Swapping residues in a minibinder for nicotinamide-nucleotide amidase

The target is nicotinamide-nucleotide amidase from Halobacteria.

Target sequence: MSEETDPAVAVGELLTERGETLAVAESLTGGLVGSRVTDVPGASAYFDRGYVTYAYDAKRELLGVSRETLDDHGAVAGPTAREMAERARDHADTTWGLSTTGVAGPGGGTDEKPVGLVYIGVAYAAPWDTGGSFSRSVRAELSGDRDAIKGASAERALDELVRTIREVEDADRNVDGEGHSDSNENRDGNENRGSNENRDGNENRDGNENRGSNENRGSGS

Starting binder: SLLERLLSFLEFNMGYDPANLRPVSDEPNRVEVDYTNPEDGDVFRFVLVRTPSGSPLLYIERRR

Co-folded model of the target and the binder:
Amino acid sequence: MSEETDPAVAVGELLTERGETLAVAESLTGGLVGSRVTDVPGASAYFDRGYVTYAYDAKRELLGVSRETLDDHGAVAGPTAREMAERARDHADTTWGLSTTGVAGPGGGTDEKPVGLVYIGVAYAAPWDTGGSFSRSVRAELSGDRDAIKGASAERALDELVRTIREVEDADRNVDGEGHSDSNENRDGNENRGSNENRDGNENRDGNENRGSNENRGSGS
Amino acid sequence: SLLERLLSFLEFNMGYDPANLRPVSDEPNRVEVDYTNPEDGDVFRFVLVRTPSGSPLLYIERRR
Repeated sequence: MSEETDPAVAVGELLTERGETLAVAESLTGGLVGSRVTDVPGASAYFDRGYVTYAYDAKRELLGVSRETLDDHGAVAGPTAREMAERARDHADTTWGLSTTGVAGPGGGTDEKPVGLVYIGVAYAAPWDTGGSFSRSVRAELSGDRDAIKGASAERALDELVRTIREVEDADRNVDGEGHSDSNENRDGNENRGSNENRDGNENRDGNENRGSNENRGSGS
Repeated sequence: SLLERLLSFLEFNMGYDPANLRPVSDEPNRVEVDYTNPEDGDVFRFVLVRTPSGSPLLYIERRR
């Protein structure tokens, strides 16, 4: 079926239902995330602000991305994307921040950061005093010309926001559902952790990152 | 001009219909254009600012 919801529409439905708000910081996408969002009727109820910042000094001066992050990692990096999302959220005092940074091409790529490399940042402000606030980034390598990379980046950013909002919703529901006997032995109080055991919306390959690498390897060398 | 740059950017880069764009202010280092969504009347203000370093910044704010 081709009735899959436009992610911009899905964002609007989720944020309206939750009474939450969004700010966006865009680099490579050049305003396309904001355009997709403002095209949805009713978006003024939840979309507070967008920032389109190409230049290094604009990221510092307008958004407040730290000089050390930009000097250490550059404009196209996970830490940069996370800070952009956090700063947009904090400047606008919104629940969510969403960011894009990357190399749309045709120039500007390097061997380390090729054309099509994109980072999406998502930042969440949980209710004060809950400790649930976080930010994260997602790395993608996209194909196509400049317009294709910009469009796919905007789509991916909105998809990641939808996924992240739904993860928060699921975590809230599992807290409310705690106490059912669905885990009859080890009662360790981490029922909230179990809500993500399926991990269908991970940002990178989620391959059990903390299970790691088996201590048995005696990795010394 | 800065206003012409913003109007062109909104139409050609962001895909807004110019019939839905209305210039609001035109200062040497700060220009403002309102977009009105024709489906429901939502208004967003686009602000293009030239920073002290000369870099252009674009931001979007909702209006009521």

Every structure and binding outcome here is a computational prediction, and none has been measured.

1. The binder's loop residue Asp40 rests on target Pro41 and hydrogen-bonds to the backbone of target Gly42. What does Asp40→Ile do to the starting design, the first template? Result: The variant is far less likely to bind, by the model, and has no reliable placement. Isoleucine's side chain cannot hydrogen-bond, so this loop probably needs a polar residue.

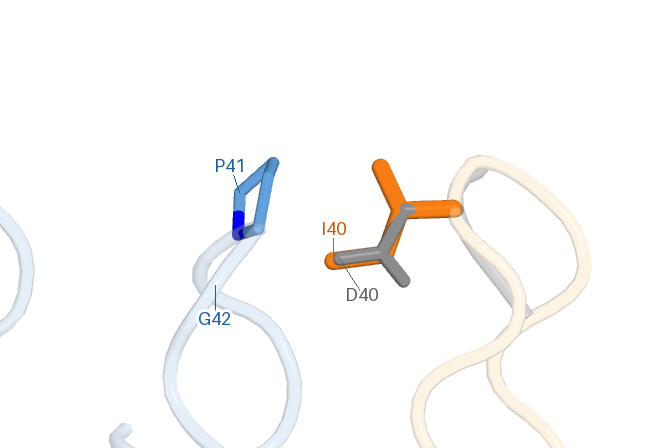
Asp40→Ile beside target Pro41 and Gly42, with the old side chain gray, the new one orange and target residues blue. Here and below, any dashes link polar atoms that lie close in one sampled model; a bond that most other predictions lack is treated as absent in the text.

2. Binder Met14 lies against target Gly31 and Ser35, Tyr16 touches target Ser35 and hydrogen-bonds to Thr38, and Tyr59 meets target Tyr51. How does Met14→Val + Tyr16→His + Tyr59→Phe fare? Result: Predicted affinity is much lower, with no trustworthy pose. Shorter side chains at 14 and 16 may fail to reach the target's helix, but no single swap can be blamed.

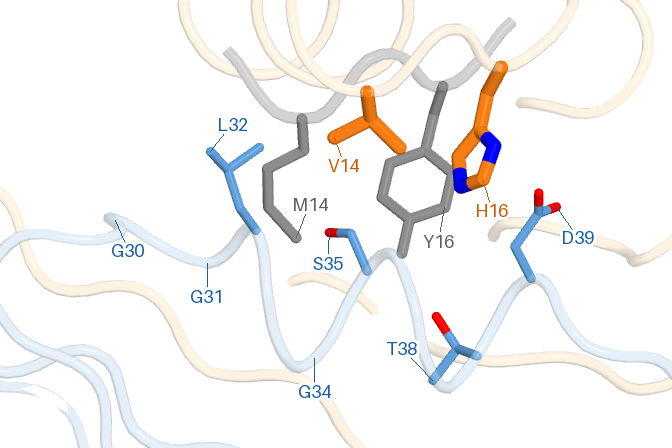
Met14→Val + Tyr16→His near target Gly31, Ser35 and Thr38.

3. Binder Leu58 pairs backbones with target Val52. Binder Arg62 hydrogen-bonds to the backbones of target Ser44 and Ala45 and forms a salt bridge with Asp48. What follows from Leu58→Val + Arg62→Tyr? Result: The model makes binding less likely. The binder shifts, leaving Val58 only grazing target Val52 and Tyr62 grazing target Phe47 and Asp48. Both positions lose their backbone pairing, which may explain the drop.

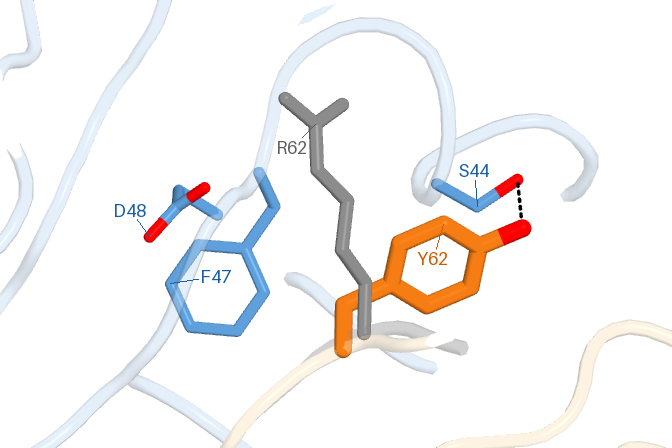
Arg62→Tyr near target Ser44, Phe47 and Asp48, with the old binder laid onto the new pose.

4. Ile60, in the binder's fourth strand, sits on target Gly50 and pairs with its backbone. What happens with Ile60→Phe? Result: Predicted affinity is higher, and this becomes the template. Phe60 keeps the pairing and also reaches target Phe47, while binder Glu61 gains a salt bridge with target Arg49. Glycine has no side chain, so it likely leaves room for a ring to fill.

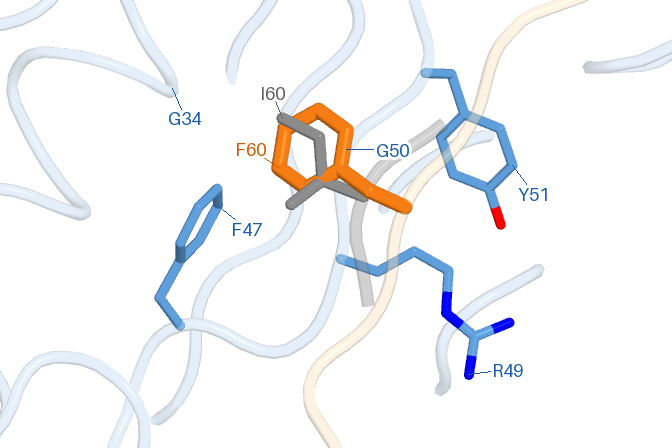
Ile60→Phe among target Gly34, Phe47 and Gly50.

5. Binder Pro56, in a loop, has no stable contact, while Arg62 holds target Ser44, Ala45 and Asp48. What comes of Pro56→Glu + Arg62→Trp? Result: Binding becomes far less likely, by the model, and the pose moves. Glu56 brushes target Ala58, and Trp62 retains only contact with target Ser44. Losing arginine's salt bridge and hydrogen bonds is a plausible cause, though removing the proline may also matter.

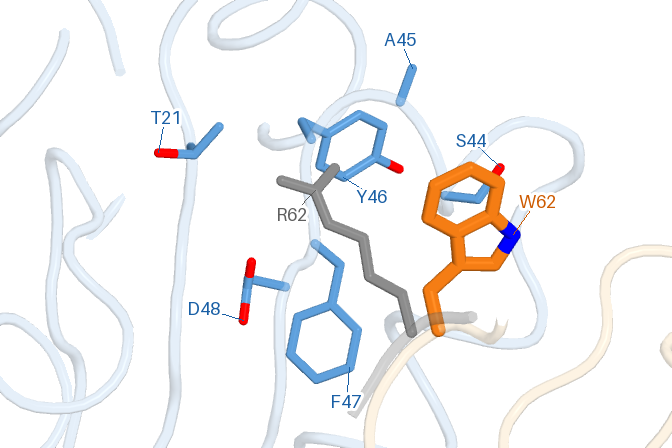
Arg62→Trp near target Ser44, Ala45 and Asp48.

6. Binder Glu39 skims target Pro41, Tyr59 lies on target Tyr51 and Leu62, and Arg62 bridges to target Asp48. How does Glu39→Phe + Tyr59→Met + Arg62→Met compare with the template? Result: Predicted affinity falls sharply. Phe39 hardly meets the target, and Met59 loses target Leu62. Met62 keeps the backbone pairing with target Asp48 but forms no salt bridge, hinting that arginine's charged tip matters, although the other swaps cloud the comparison.

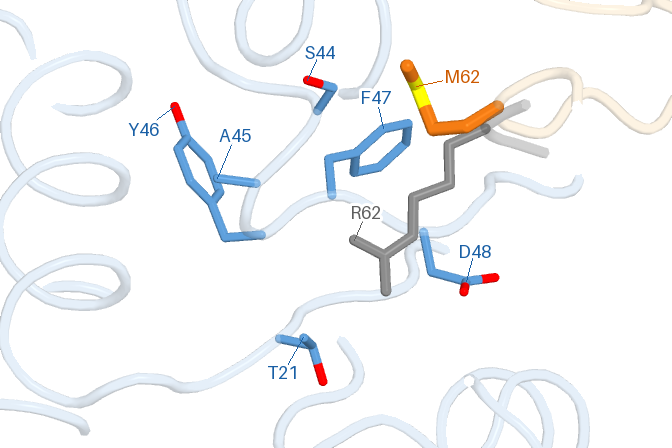
Arg62→Met beside target Ser44, Phe47 and Asp48.

7. Binder Glu39 makes only glancing contact with target Pro41. What does Glu39→Asp do alone? Result: Predicted affinity is about the same, and the template stays. The aspartate keeps both the charge and the faint contact, so side-chain length seems to matter little here.

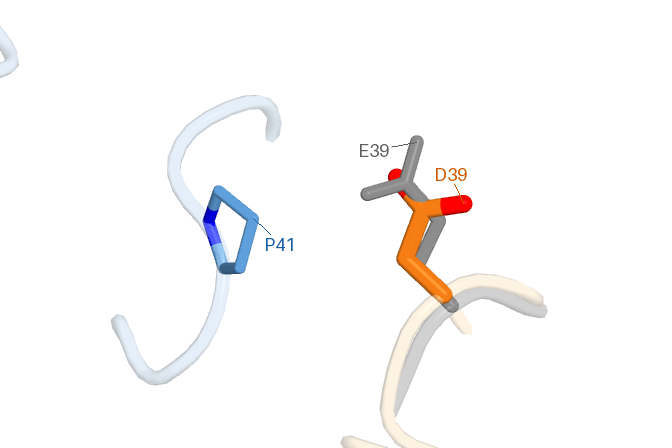
Glu39→Asp next to target Pro41.

8. Phe12, in the binder's first helix, has no lasting contact with the target. What is the effect of Phe12→Leu? Result: By the model, binding is about as likely as before, and the swap is not kept. Leu12 also stays clear, and presumably either hydrophobic residue serves the helix.

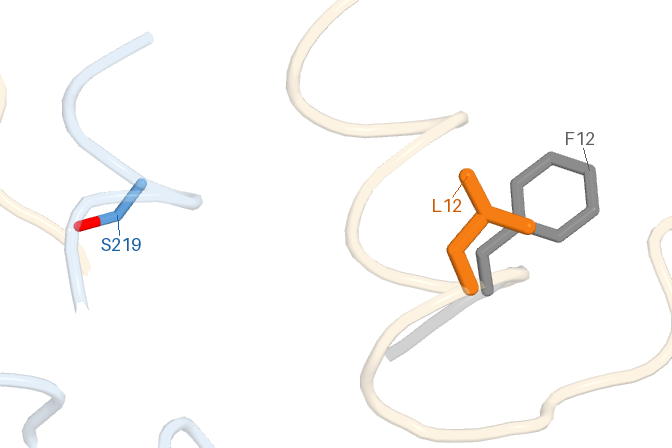
Phe12→Leu, with target Ser219 drawn.

9. Binder Asn13 grazes target Gly30, Leu32 and Lys150, Phe44 in the third strand presses on target Thr38, Ser44 and Phe47, and Pro56 makes no consistent contact. What about Asn13→Gln + Phe44→His + Pro56→Ala? Result: This design is much less likely to bind, and the model cannot place it with confidence. Putting a smaller, polar ring into the closely packed position 44 is the leading suspect, though it is not tested alone.

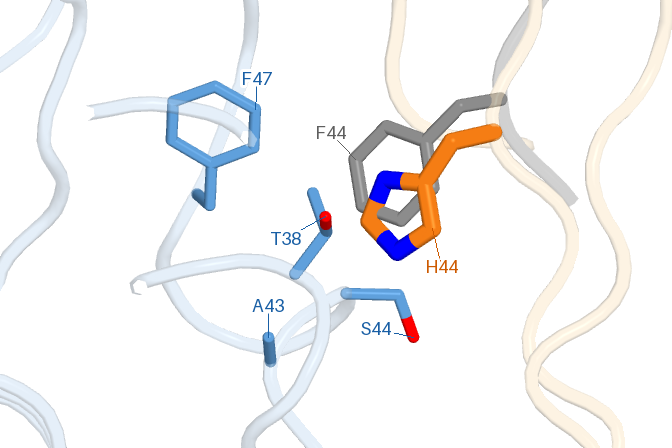
Phe44→His among target Thr38, Ala43, Ser44 and Phe47.

10. Binder Ser55, in a loop, lightly touches target Ala55 and Asp57, and Tyr59 covers target Tyr51 and Leu62. Where does Ser55→Lys + Tyr59→Trp lead? Result: Predicted affinity rises, and both swaps enter the template. Trp59 has the same partners as the tyrosine, and Lys55 just reaches target Asp57. A broader ring may cover that hydrophobic patch better, and a positive charge may suit the nearby acid, but their shares cannot be separated.

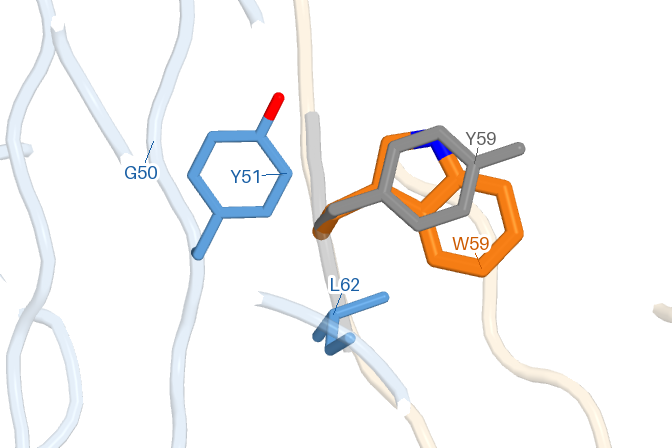
Tyr59→Trp against target Tyr51 and Leu62.

11. Binder Asn13 skims target Leu32 and Lys150, Asp40 holds target Pro41 and Gly42, and the loop residue Thr51 brushes target Glu61. How does Asn13→Arg + Asp40→Ser + Thr51→Arg turn out? Result: The model finds it more likely to bind, and the template takes all three swaps. Arg51 forms salt bridges with target Asp57 and Glu61, the likeliest source of the gain, while Arg13 sits near the like charge of target Lys150. Ser40 preserves the hydrogen bond to target Gly42, suggesting that this position needs a small polar group more than a charge.

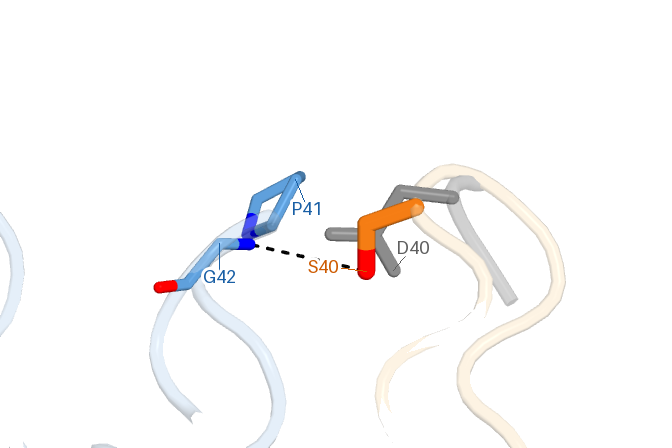
Asp40→Ser beside target Pro41 and Gly42.

12. Binder Phe44 now nestles against target Thr38, Ala43, Ser44 and Phe47. What does Phe44→Leu change? Result: Predicted affinity is far lower. Leu44 reaches only target Thr38 and Phe47, and binder Met14 loses its hold on target Gly34 and Ser35. Hydrophobicity alone seems insufficient without the breadth of the ring.

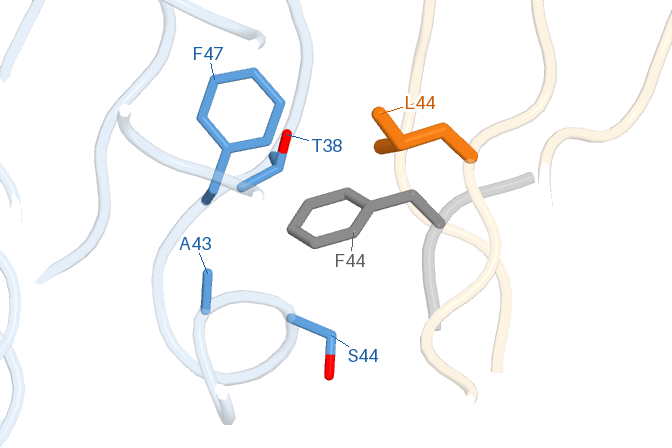
Phe44→Leu among target Thr38, Ala43, Ser44 and Phe47.

13. Binder Phe9 grazes target Gly30, Val52 and Tyr54, Tyr16 hydrogen-bonds to target Thr38, and Leu57 lies on target Ala58, Glu61 and Leu62. What happens with Phe9→Leu + Tyr16→Leu + Leu57→Phe? Result: The variant is less likely to bind, by the model. Leu9 loses contact, Leu16 cannot make the hydrogen bond, and Phe57 finds no new partners. The missing bond may contribute, but the three effects are entangled.

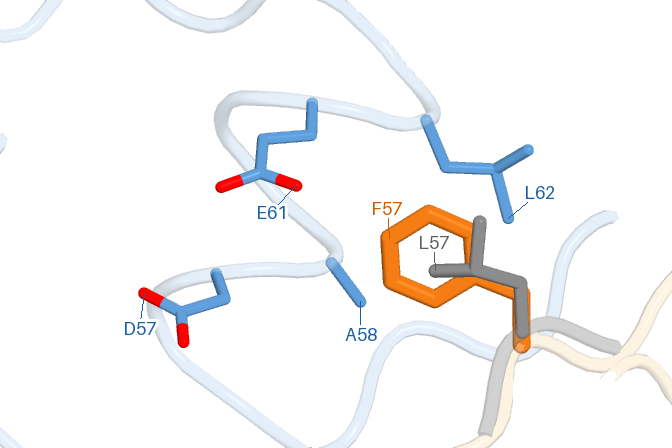
Leu57→Phe near target Ala58, Glu61 and Leu62.

14. Binder Met14 covers target Gly31, Gly34 and Ser35, Phe44 fills the site between target Thr38 and Phe47, and Trp59 rests on target Tyr51 and Leu62. How does Met14→Asn + Phe44→Glu + Trp59→Lys fare? Result: Predicted affinity drops steeply, and no dependable pose emerges. All three swaps replace hydrophobic packing with polar or charged groups, which are probably costly to bury.

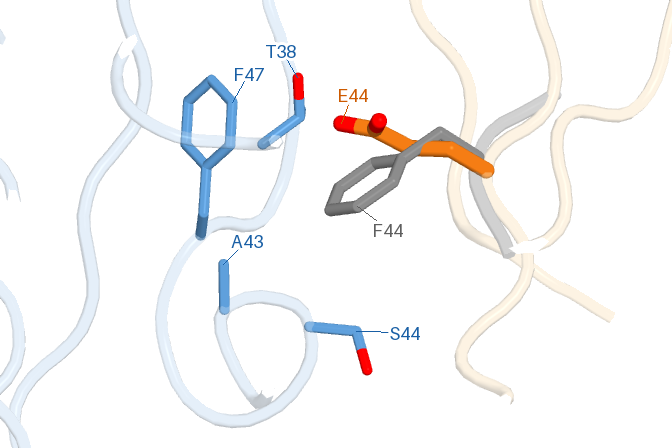
Phe44→Glu near target Thr38, Ala43, Ser44 and Phe47, with the variant laid onto the earlier design's pose.

15. With the ring of binder Phe44 spanning target Thr38, Ala43, Ser44 and Phe47, what does Phe44→Met do? Result: The model rates binding far less likely. Like leucine, methionine keeps only target Thr38 and Phe47. The binder also shifts, and its Tyr16 loses the hydrogen bond to target Thr38. A flexible chain apparently cannot seat the binder as the flat ring does.

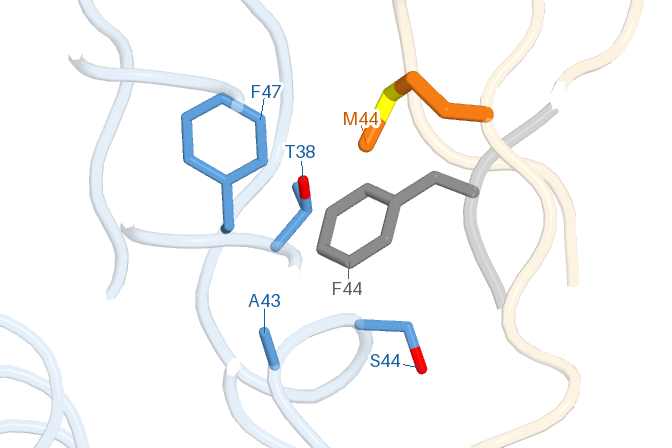
Phe44→Met among target Thr38, Ala43, Ser44 and Phe47.

16. Binder Arg13 lies close to target Lys150, another positive charge. What is the effect of Arg13→Val? Result: Predicted affinity is essentially unchanged, so Arg13 stays. Val13 removes the like-charge pairing and only brushes target Gly30, Leu32 and Ser35. This suggests that the arginine costs little and contributed little to the gain in trial 11.

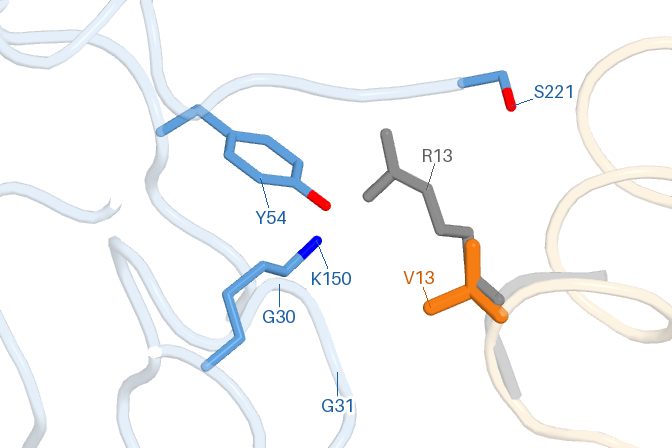
Arg13→Val near target Gly30, Gly31 and Lys150.

The best design is the template from trial 11, carrying Asn13→Arg + Asp40→Ser + Thr51→Arg + Ser55→Lys + Tyr59→Trp + Ile60→Phe. Its interface is modelled with confidence, and its predicted affinity is far higher than the starting binder's.

Final binder: SLLERLLSFLEFRMGYDPANLRPVSDEPNRVEVDYTNPESGDVFRFVLVRRPSGKPLLWFERRR

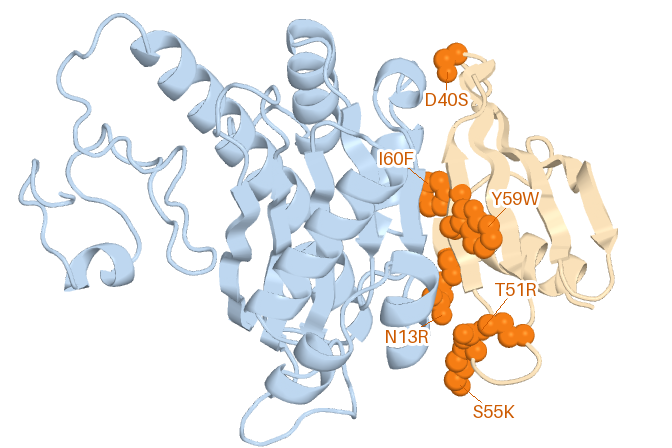
The whole final complex, with the target pale blue, the binder pale orange and the side chains that differ from the start as orange spheres.

What does this target want from a binder? The predictions favor a strand whose positions 58, 60 and 62 pair with the backbones of target Val52, Gly50 and Asp48, together with aromatic packing. The firmest evidence, from single swaps, supports phenylalanine at binder positions 44 and 60, both touching target Phe47, and a small hydrogen-bonding residue at 40 beside target Gly42.

Combined swaps point less certainly to tryptophan at 59 over target Tyr51 and Leu62, arginine at 62 for target Asp48, and arginine at 51 for target Asp57 and Glu61. They also favor keeping binder Met14 and Tyr16 against the target's helix at Ser35 and Thr38. Binder positions 12, 13 and 39 each tolerate the one swap tried there alone. The predictions argue against smaller or polar replacements for Phe44, a branched hydrophobic residue at 40, and giving up the charge and hydrogen bonds of Arg62.